The target is a bacterial DNA-binding transcriptional regulator of the ArsR family. The site is mostly helical, bordered by loops and strands.

Target sequence: MEPTFEQAEELAGMFHLLGDVNRLRLICACLEEAVCVQDLADRFSLPPSLVSHHLRLLKAARIMRAERRGKQVFYTVNDEHVRRVLSDMTIHVAEDTGGER

The starting design, a 92-residue minibinder: RSSIRKAAFNYMANFTEEDAEDWAFEIEDAYDTDDPEEKFKKIRADYKALKKHFEKEAESEEERKVYKKELNKFFKYIAKKNGIDFEELIKQ

In silico complex, binder last:
């Protein structure tokens, strides 16, 4: 299926946002389950405001979504499409050259 | 220049007081302490770290203005919510 020009612009924008190491680390931590902002900040030793800023950018771009659970906000990937793309590319990158094909 | 970062720019350019409230709610636990001096130090450290990041991220004067507005709007709200003088928070 070929995207329209406008769809290609949206895709390019989404990939641009994913092309940041810290944003990529944050979203990949949220592939299998939702994670709260404080746990992400602790896990990666990043300032909480910066973590939340990155996640809010990804949410605005519909790459991630947020859910309030009591007093905390949990983030995960927006849908199964985003999860599959990132999961597959993570597997691709993780495959060793020594005997794996 | 008009760049692939357009979606992120639109979010930041339209940043509202409600966005600041939601953002604050997301990280409120990071500042949770009974000691007012410790709370001020945590918020100030967070402010300085985000400010430094925004200064590195901005690629144009237009982006700098948008980042500055977002930073100030958010931390004005944080300062108000925590009984902190915003001018003291941002003082260098």
């Amino acid at each position: 299926m070929e995207p329209t020009f406008e769809q290609a612009e949206e895709l390019a924008g989404m990939f641009h946002l994913l092309g940041d190491v810290n944003r990529l680390r944050l979203i990949c931590a949220c592939l299998e389950e939702a994670v709260c902002v404080q746990d992400l900040a602790d896990r990666f030793s990043l300032p909480p405001s910066l973590v939340s800023h990155h996640l809010r950018l990804l949410k605005a771009a519909r790459i991630m979504r947020a859910e309030r659970r009591g007093k905390q906000v949990f983030y995960t990937v927006n849908d199964e499409h985003v999860r599959r793309v990132l999961s597959d590319m993570t597997i691709h990158v993780a495959e060793d050259t020594g005997g794996e094909r | 220049r008009s760049s692939i970062r357009k979606a992120a720019f639109n979010y930041m350019a339209n940043f509202t007081e409600e966005d600041a409230e939601d953002w604050a709610f997301e990280i409120e636990d990071a500042y949770d302490t009974d000691d007012p001096e410790e709370k001020f130090k945590k918020i100030r450290a967070d402010y300085k770290a985000l400010k430094k990041h925004f200064e590195k991220e901005a690629e144009s004067e237009e982006e700098r203005k948008v980042y500055k507005k977002e930073l100030n709007k958010f931390f004005k709200y944080i300062a108000k919510k925590n009984g902190i003088d915003f001018e003291e928070l941002i003082k260098q």

The binder's first helix lies against target Gly13, His16, Arg56 and Leu57. Its second and third helices cover the target's stretch from Pro47 to Arg56, and the second also reaches target Arg68, Val73 and Tyr75. All structures here, and each change's effect on binding, are computed rather than measured. Each step is compared with the parent, the best design so far.

## Step 1: Positions 25 and 27

What do F25E and I27F do together?

Prediction: The pair is predicted to diminish binding. Binder Phe25 lies against target Arg68, Lys71 and Val73, whereas glutamate offers only a salt bridge to Arg68. Binder Phe27 keeps target Pro48 and Ser49 and adds Val37 and Ser52, but binder Asp19 loses its salt bridge to target Arg56. Lost packing or crowding could be responsible.

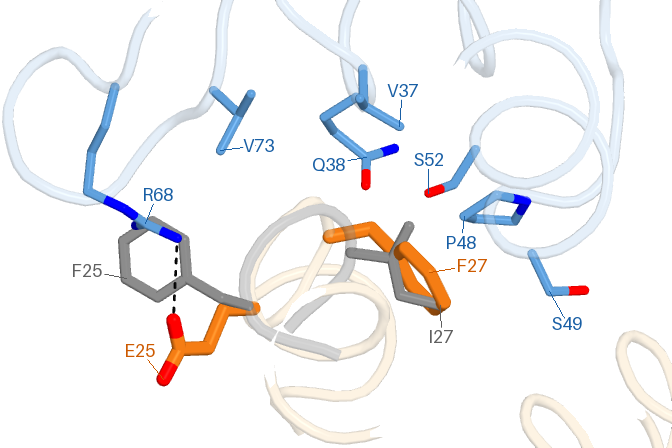
I27F and F25E, old side chains gray and new ones orange, with target residues including Pro48, Ser49, Arg68 and Val73 in blue. Each close-up shows one of several predicted models, with close polar atoms joined by dashes; the description keeps to bonds found in a majority of the models.

## Step 2: Position 74

How does F74N fare in the fourth helix?

Prediction: It is predicted to boost binding and is carried forward. Binder Phe74 only grazes target Ser49, and asparagine makes no lasting contact. However, binder Phe75 now rests on that serine and binder Asp46 gains a backbone hydrogen bond to it, suggesting an indirect benefit.

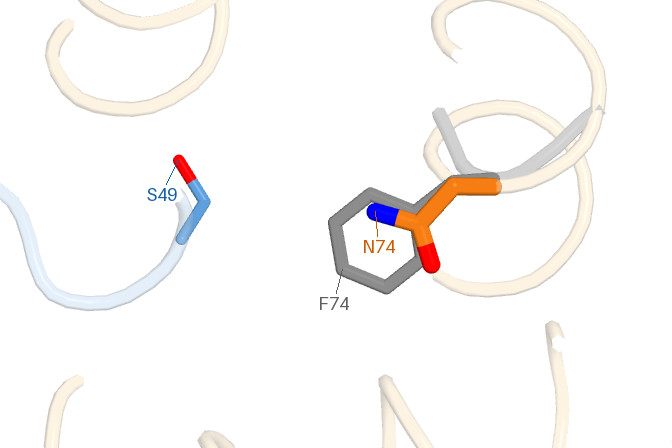
F74N near target Ser49.

## Step 3: Position 1

What follows from R1G?

Prediction: Binding is expected to stay about the same, so the parent stands. Neither arginine nor glycine has a steady target partner at this end of the binder.

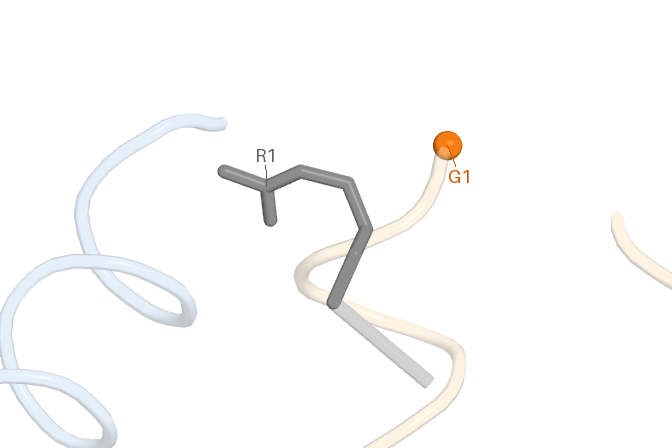
R1G, with the old binder overlaid on the new pose and no target residue near enough to draw.

## Step 4: Position 27

How does I27M compare with the parent?

Prediction: Modelled binding holds level, and isoleucine stays. Methionine covers the same target residues, Pro48 and Ser49, so a flexible aliphatic chain seems an adequate substitute.

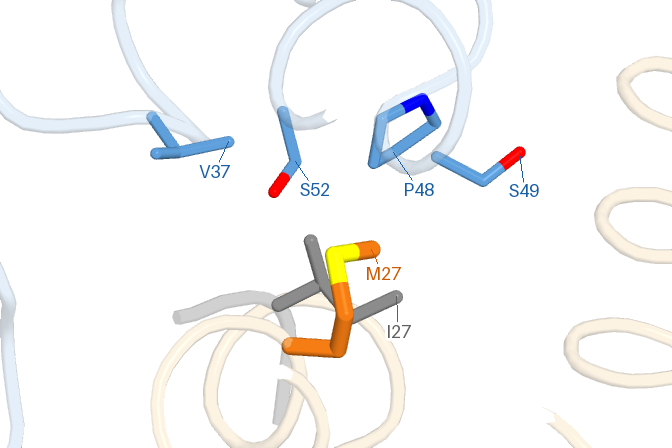
I27M beside target Val37, Pro48, Ser49 and Ser52.

## Step 5: Position 75

What is the effect of F75I?

Prediction: This change is predicted to diminish binding. Binder Phe75 touches target Ser49, while the shorter isoleucine has no stable contact. That contact also disappears in step 4 without penalty, so the ring may matter more for supporting the binder's own helices.

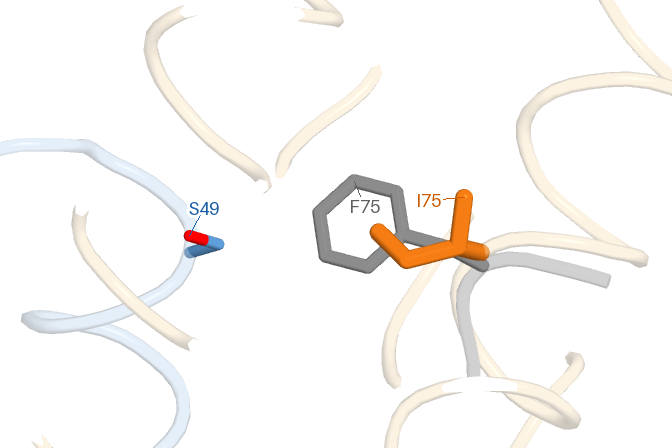
F75I near target Ser49.

## Step 6: Positions 22 and 50

What happens when D22Q accompanies L50M?

Prediction: Together they are predicted to diminish binding. Binder Asp22 skims target Arg56 and Arg68, while neutral glutamine holds neither. Binder Met50 meets target Ser49, Leu50 and His53, just as leucine does. Losing a negative charge near the arginines might hurt, as might methionine's shape, but the contacts do not decide.

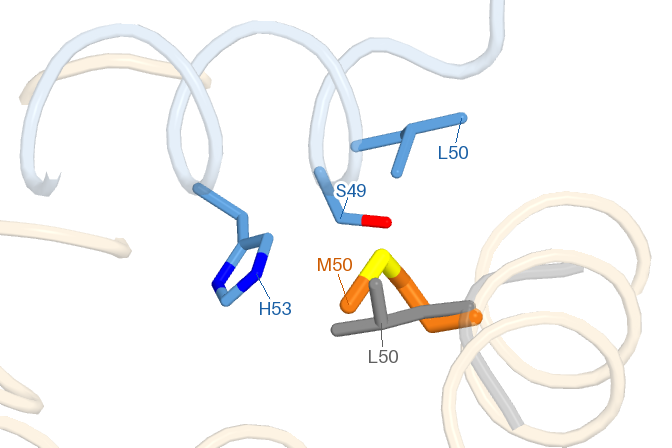
L50M with target Ser49, Leu50 and His53.

## Step 7: Position 1

What does R1L do?

Prediction: Computed binding is essentially unchanged, and leucine is not kept. Like arginine and glycine, it finds no lasting target contact, suggesting that this position is indifferent to side-chain chemistry.

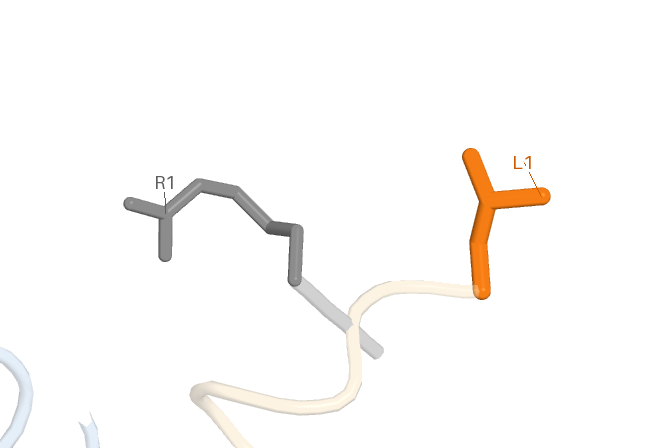
R1L, with the old binder superimposed on the new pose and no target residue within drawing range.

## Step 8: Position 70

How does the design respond to E70M?

Prediction: The change is predicted to boost binding, and it joins F74N in the parent. Both side chains merely brush target His53, so direct contact explains little. Elsewhere, binder Ser3 gains hydrogen bonds to target Glu10 and binder Arg5 meets target Gly13, while some contacts with target Gln38 and Ser49 lapse. Methionine may alter how the whole bundle sits.

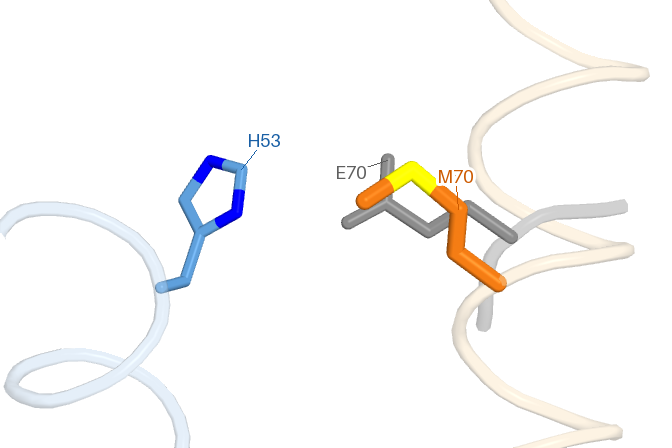
E70M near target His53.

## Step 9: Position 4

What comes of I4A?

Prediction: Binding is predicted to remain similar, and the parent is retained. Binder Ile4 lies against target Glu10 and Met14, with a backbone hydrogen bond to Glu10. Alanine keeps only Met14, and binder Ser3 also releases target Glu10, so those bonds appear dispensable.

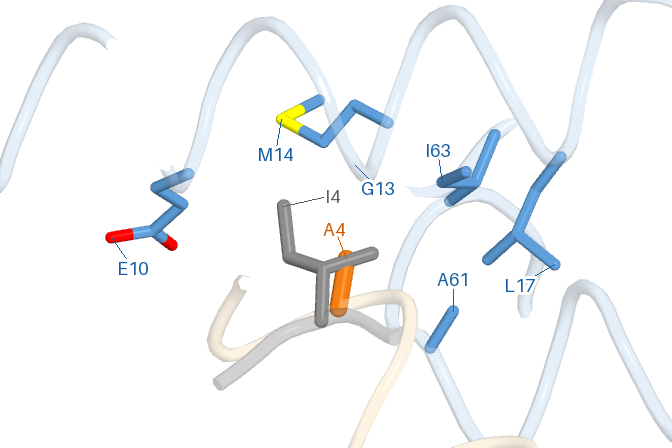
I4A among target residues including Glu10, Met14 and Leu17.

## Step 10: Position 50

What does L50P do in the third helix?

Prediction: It is predicted to diminish binding sharply. The binder's leucine touches target Ser49 and Leu50, while proline retains only the latter. Proline also lacks the backbone amide hydrogen that a helix uses, so it probably distorts this part of the binding face.

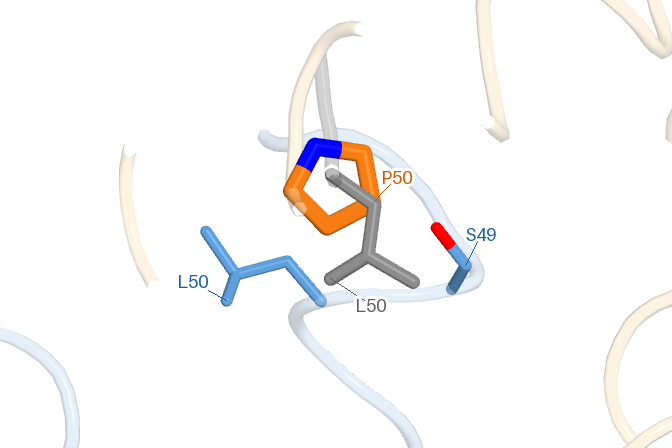
L50P beside target Ser49 and Leu50.

## Step 11: Positions 25 and 46

How do F25E and D46H fare as a pair?

Prediction: The combination is predicted to diminish binding. Binder Glu25 gives up the ring's contacts with target Arg68, Lys71 and Val73. Binder His46 leans on target Pro47 and Pro48 but forfeits aspartate's hydrogen bonds to the backbone and side chain of target Ser49. Contacts with target Arg56 thin out too. Either change could be at fault, as neither is tested alone.

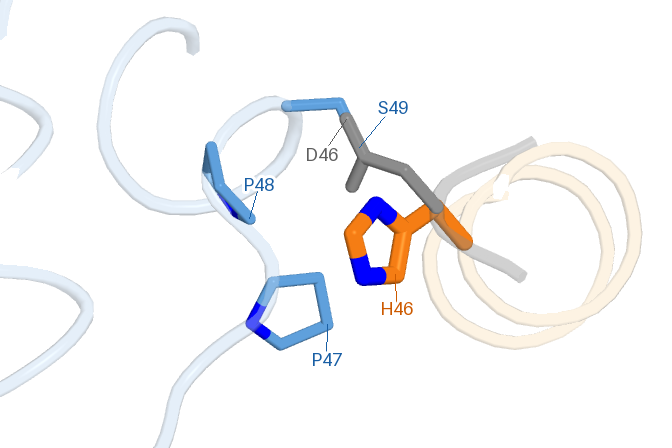
D46H with target Pro47, Pro48 and Ser49.

## Step 12: Position 27

What is the result of I27W?

Prediction: Tryptophan is predicted to diminish binding greatly. It keeps isoleucine's contacts with target Pro48 and Ser49 and adds Ser52, while the binder's first helix shifts its contacts. Since methionine is tolerated and the pair containing phenylalanine fares worse, the space here may be too tight for an aromatic ring.

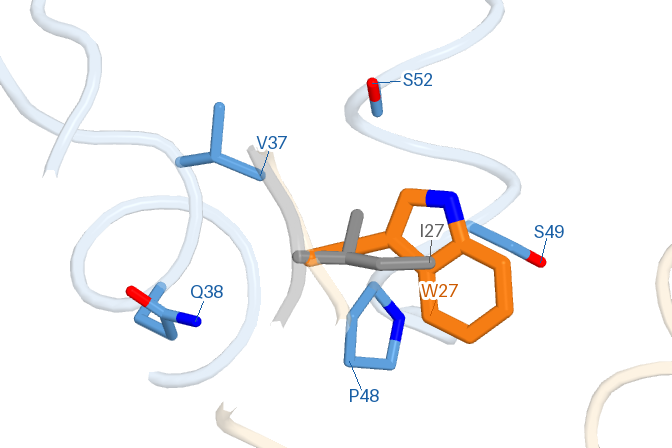
I27W amid target Val37, Gln38, Pro48, Ser49 and Ser52.

## Step 13: Positions 25 and 29

What happens with F25W and D29N?

Prediction: Expected binding is comparable, and neither is adopted. Binder Trp25 preserves the contacts with target Arg68, Lys71 and Val73 and adds Gln72. Binder residue 29 moves its hydrogen bond from target Gln72 to the backbone of target Lys71. This edge of the site apparently has room for a larger ring.

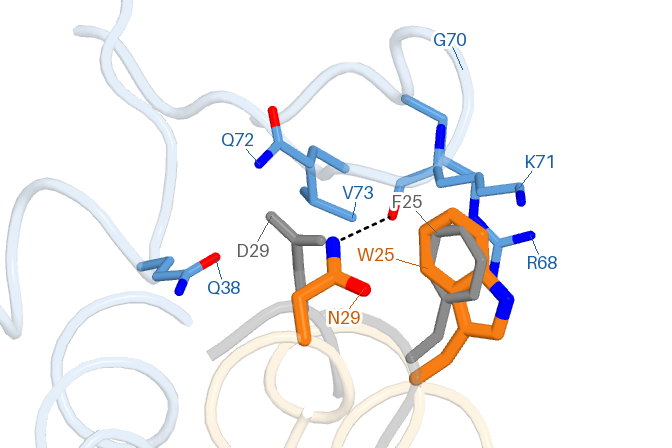
F25W and D29N by target residues including Arg68, Lys71, Gln72 and Val73.

## Step 14: Position 3

How does S3P fare?

Prediction: It is predicted to preserve binding, and serine stays. Proline trades hydrogen bonds to target Glu10 for packing against target Glu9 and Glu10. Helices generally accept proline at their start, which may explain the contrast with L50P.

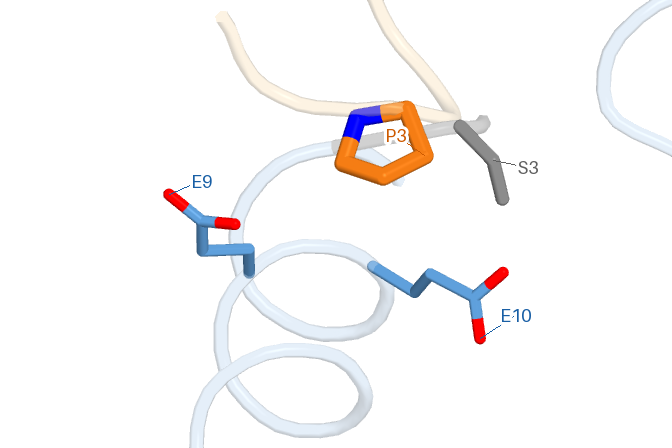
S3P beside target Glu9 and Glu10.

## Step 15: Position 54

What follows from F54Y?

Prediction: Modelled binding is much the same, leaving the parent in place. Both rings rest on target His53, and tyrosine adds a hydrogen bond to it. That bond may only repay the cost of taking the hydroxyl out of water.

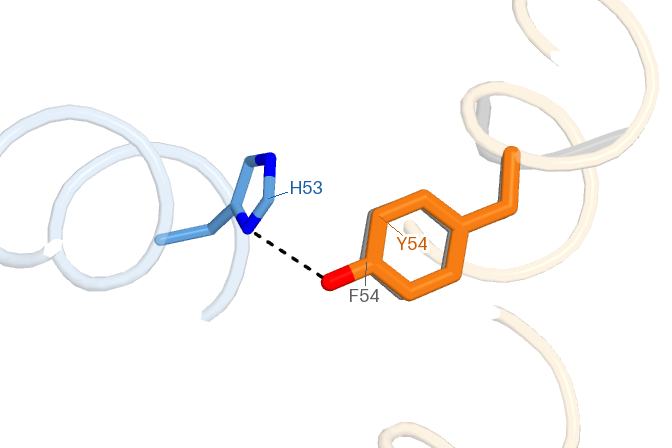
F54Y with target His53.

## Step 16: Positions 3 and 19

What do S3K and D19E do together?

Prediction: They leave predicted binding about level and are not kept. Binder Lys3 loses serine's hydrogen bonds to target Glu10, while binder Glu19 maintains aspartate's salt bridge to target Arg56. Either acid seems able to serve there.

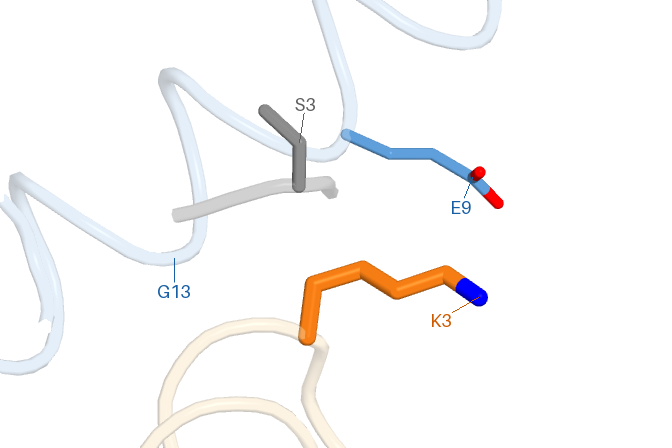
S3K near target Glu9 and Gly13, with the old binder overlaid on the new pose.

## Step 17: Position 4

How does I4V compare?

Prediction: No clear shift in binding is predicted, so isoleucine remains. Valine leaves target Glu10, keeps Met14 and picks up Gly13, Leu17 and Ala61. Together with I4A, this suggests that the start of the binder's first helix can settle in several equivalent ways.

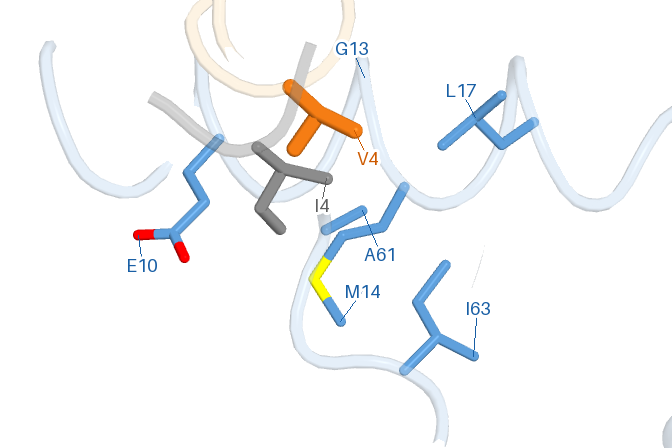
I4V among target residues including Gly13, Met14, Leu17 and Ala61.

## Step 18: Positions 53 and 74

What is the effect of H53Y with N74L?

Prediction: The pair is predicted to boost binding, and both are carried forward. Binder Tyr53 keeps histidine's contact with target Leu50 and extends to target His54. Binder Leu74 grazes target Ser49, where asparagine has no steady contact. The longer ring may cover more of the target, and leucine may stabilize the fourth helix, but their contributions cannot be separated.

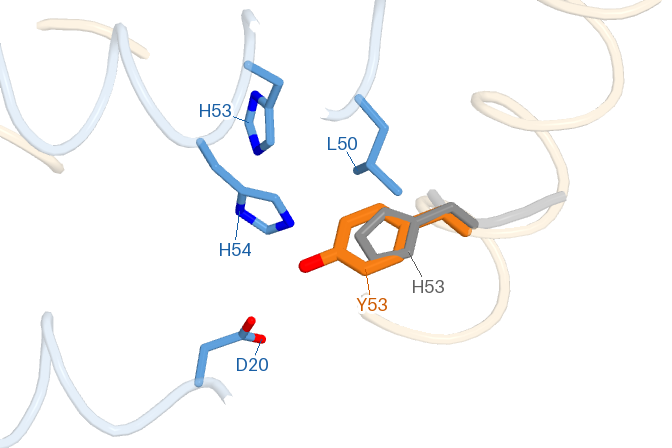
H53Y with target Asp20, Leu50, His53 and His54.

## The resulting design

The best design carries H53Y, E70M and F74L relative to the start, and is predicted to bind far better.

Its sequence: RSSIRKAAFNYMANFTEEDAEDWAFEIEDAYDTDDPEEKFKKIRADYKALKKYFEKEAESEEERKVYKKMLNKLFKYIAKKNGIDFEELIKQ

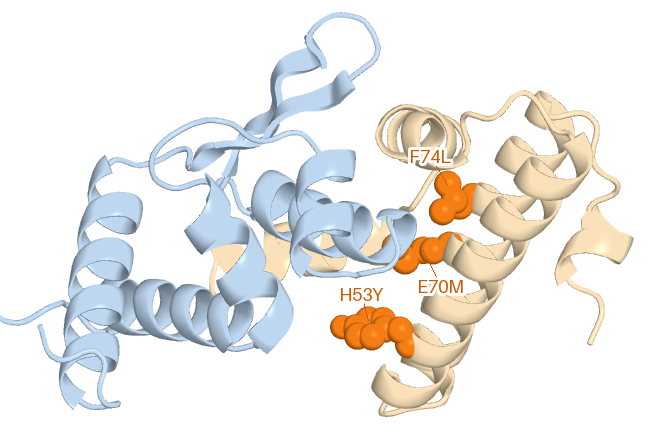
The whole final complex, with the target pale blue, the binder pale orange and side chains that differ from the start as orange spheres.

## What does this target want from a binder?

The predictions favor an interface centered on the target's stretch from Pro47 to Arg56. Binder Tyr11, Trp23 and the acidic Asp19 and Glu26 gather around target Arg56, with Trp23 and Glu26 also hydrogen bonding to target Ser52. Of these, only position 19 is varied, so their importance is inferred from the structures.

At binder position 27, the predictions favor isoleucine or methionine against target Pro48 and Ser49. Paired changes point, less firmly, to an aromatic ring at binder position 25 against target Arg68 and Val73, aspartate at 46 to hydrogen bond with target Ser49, and tyrosine at 53 across target Leu50 and His54. Leucine suits binder position 50, and phenylalanine or tyrosine suits 54. The fourth helix matters despite scant contact, with binder Met70, Leu74 and Phe75 the favored combination, while binder positions 1, 3 and 4 are permissive.

The predictions most strongly disfavor tryptophan at binder position 27 and proline at 50. They also argue against isoleucine at 75 and, on the evidence of pairs alone, against F25E, I27F, D46H and the combination of D22Q with L50M.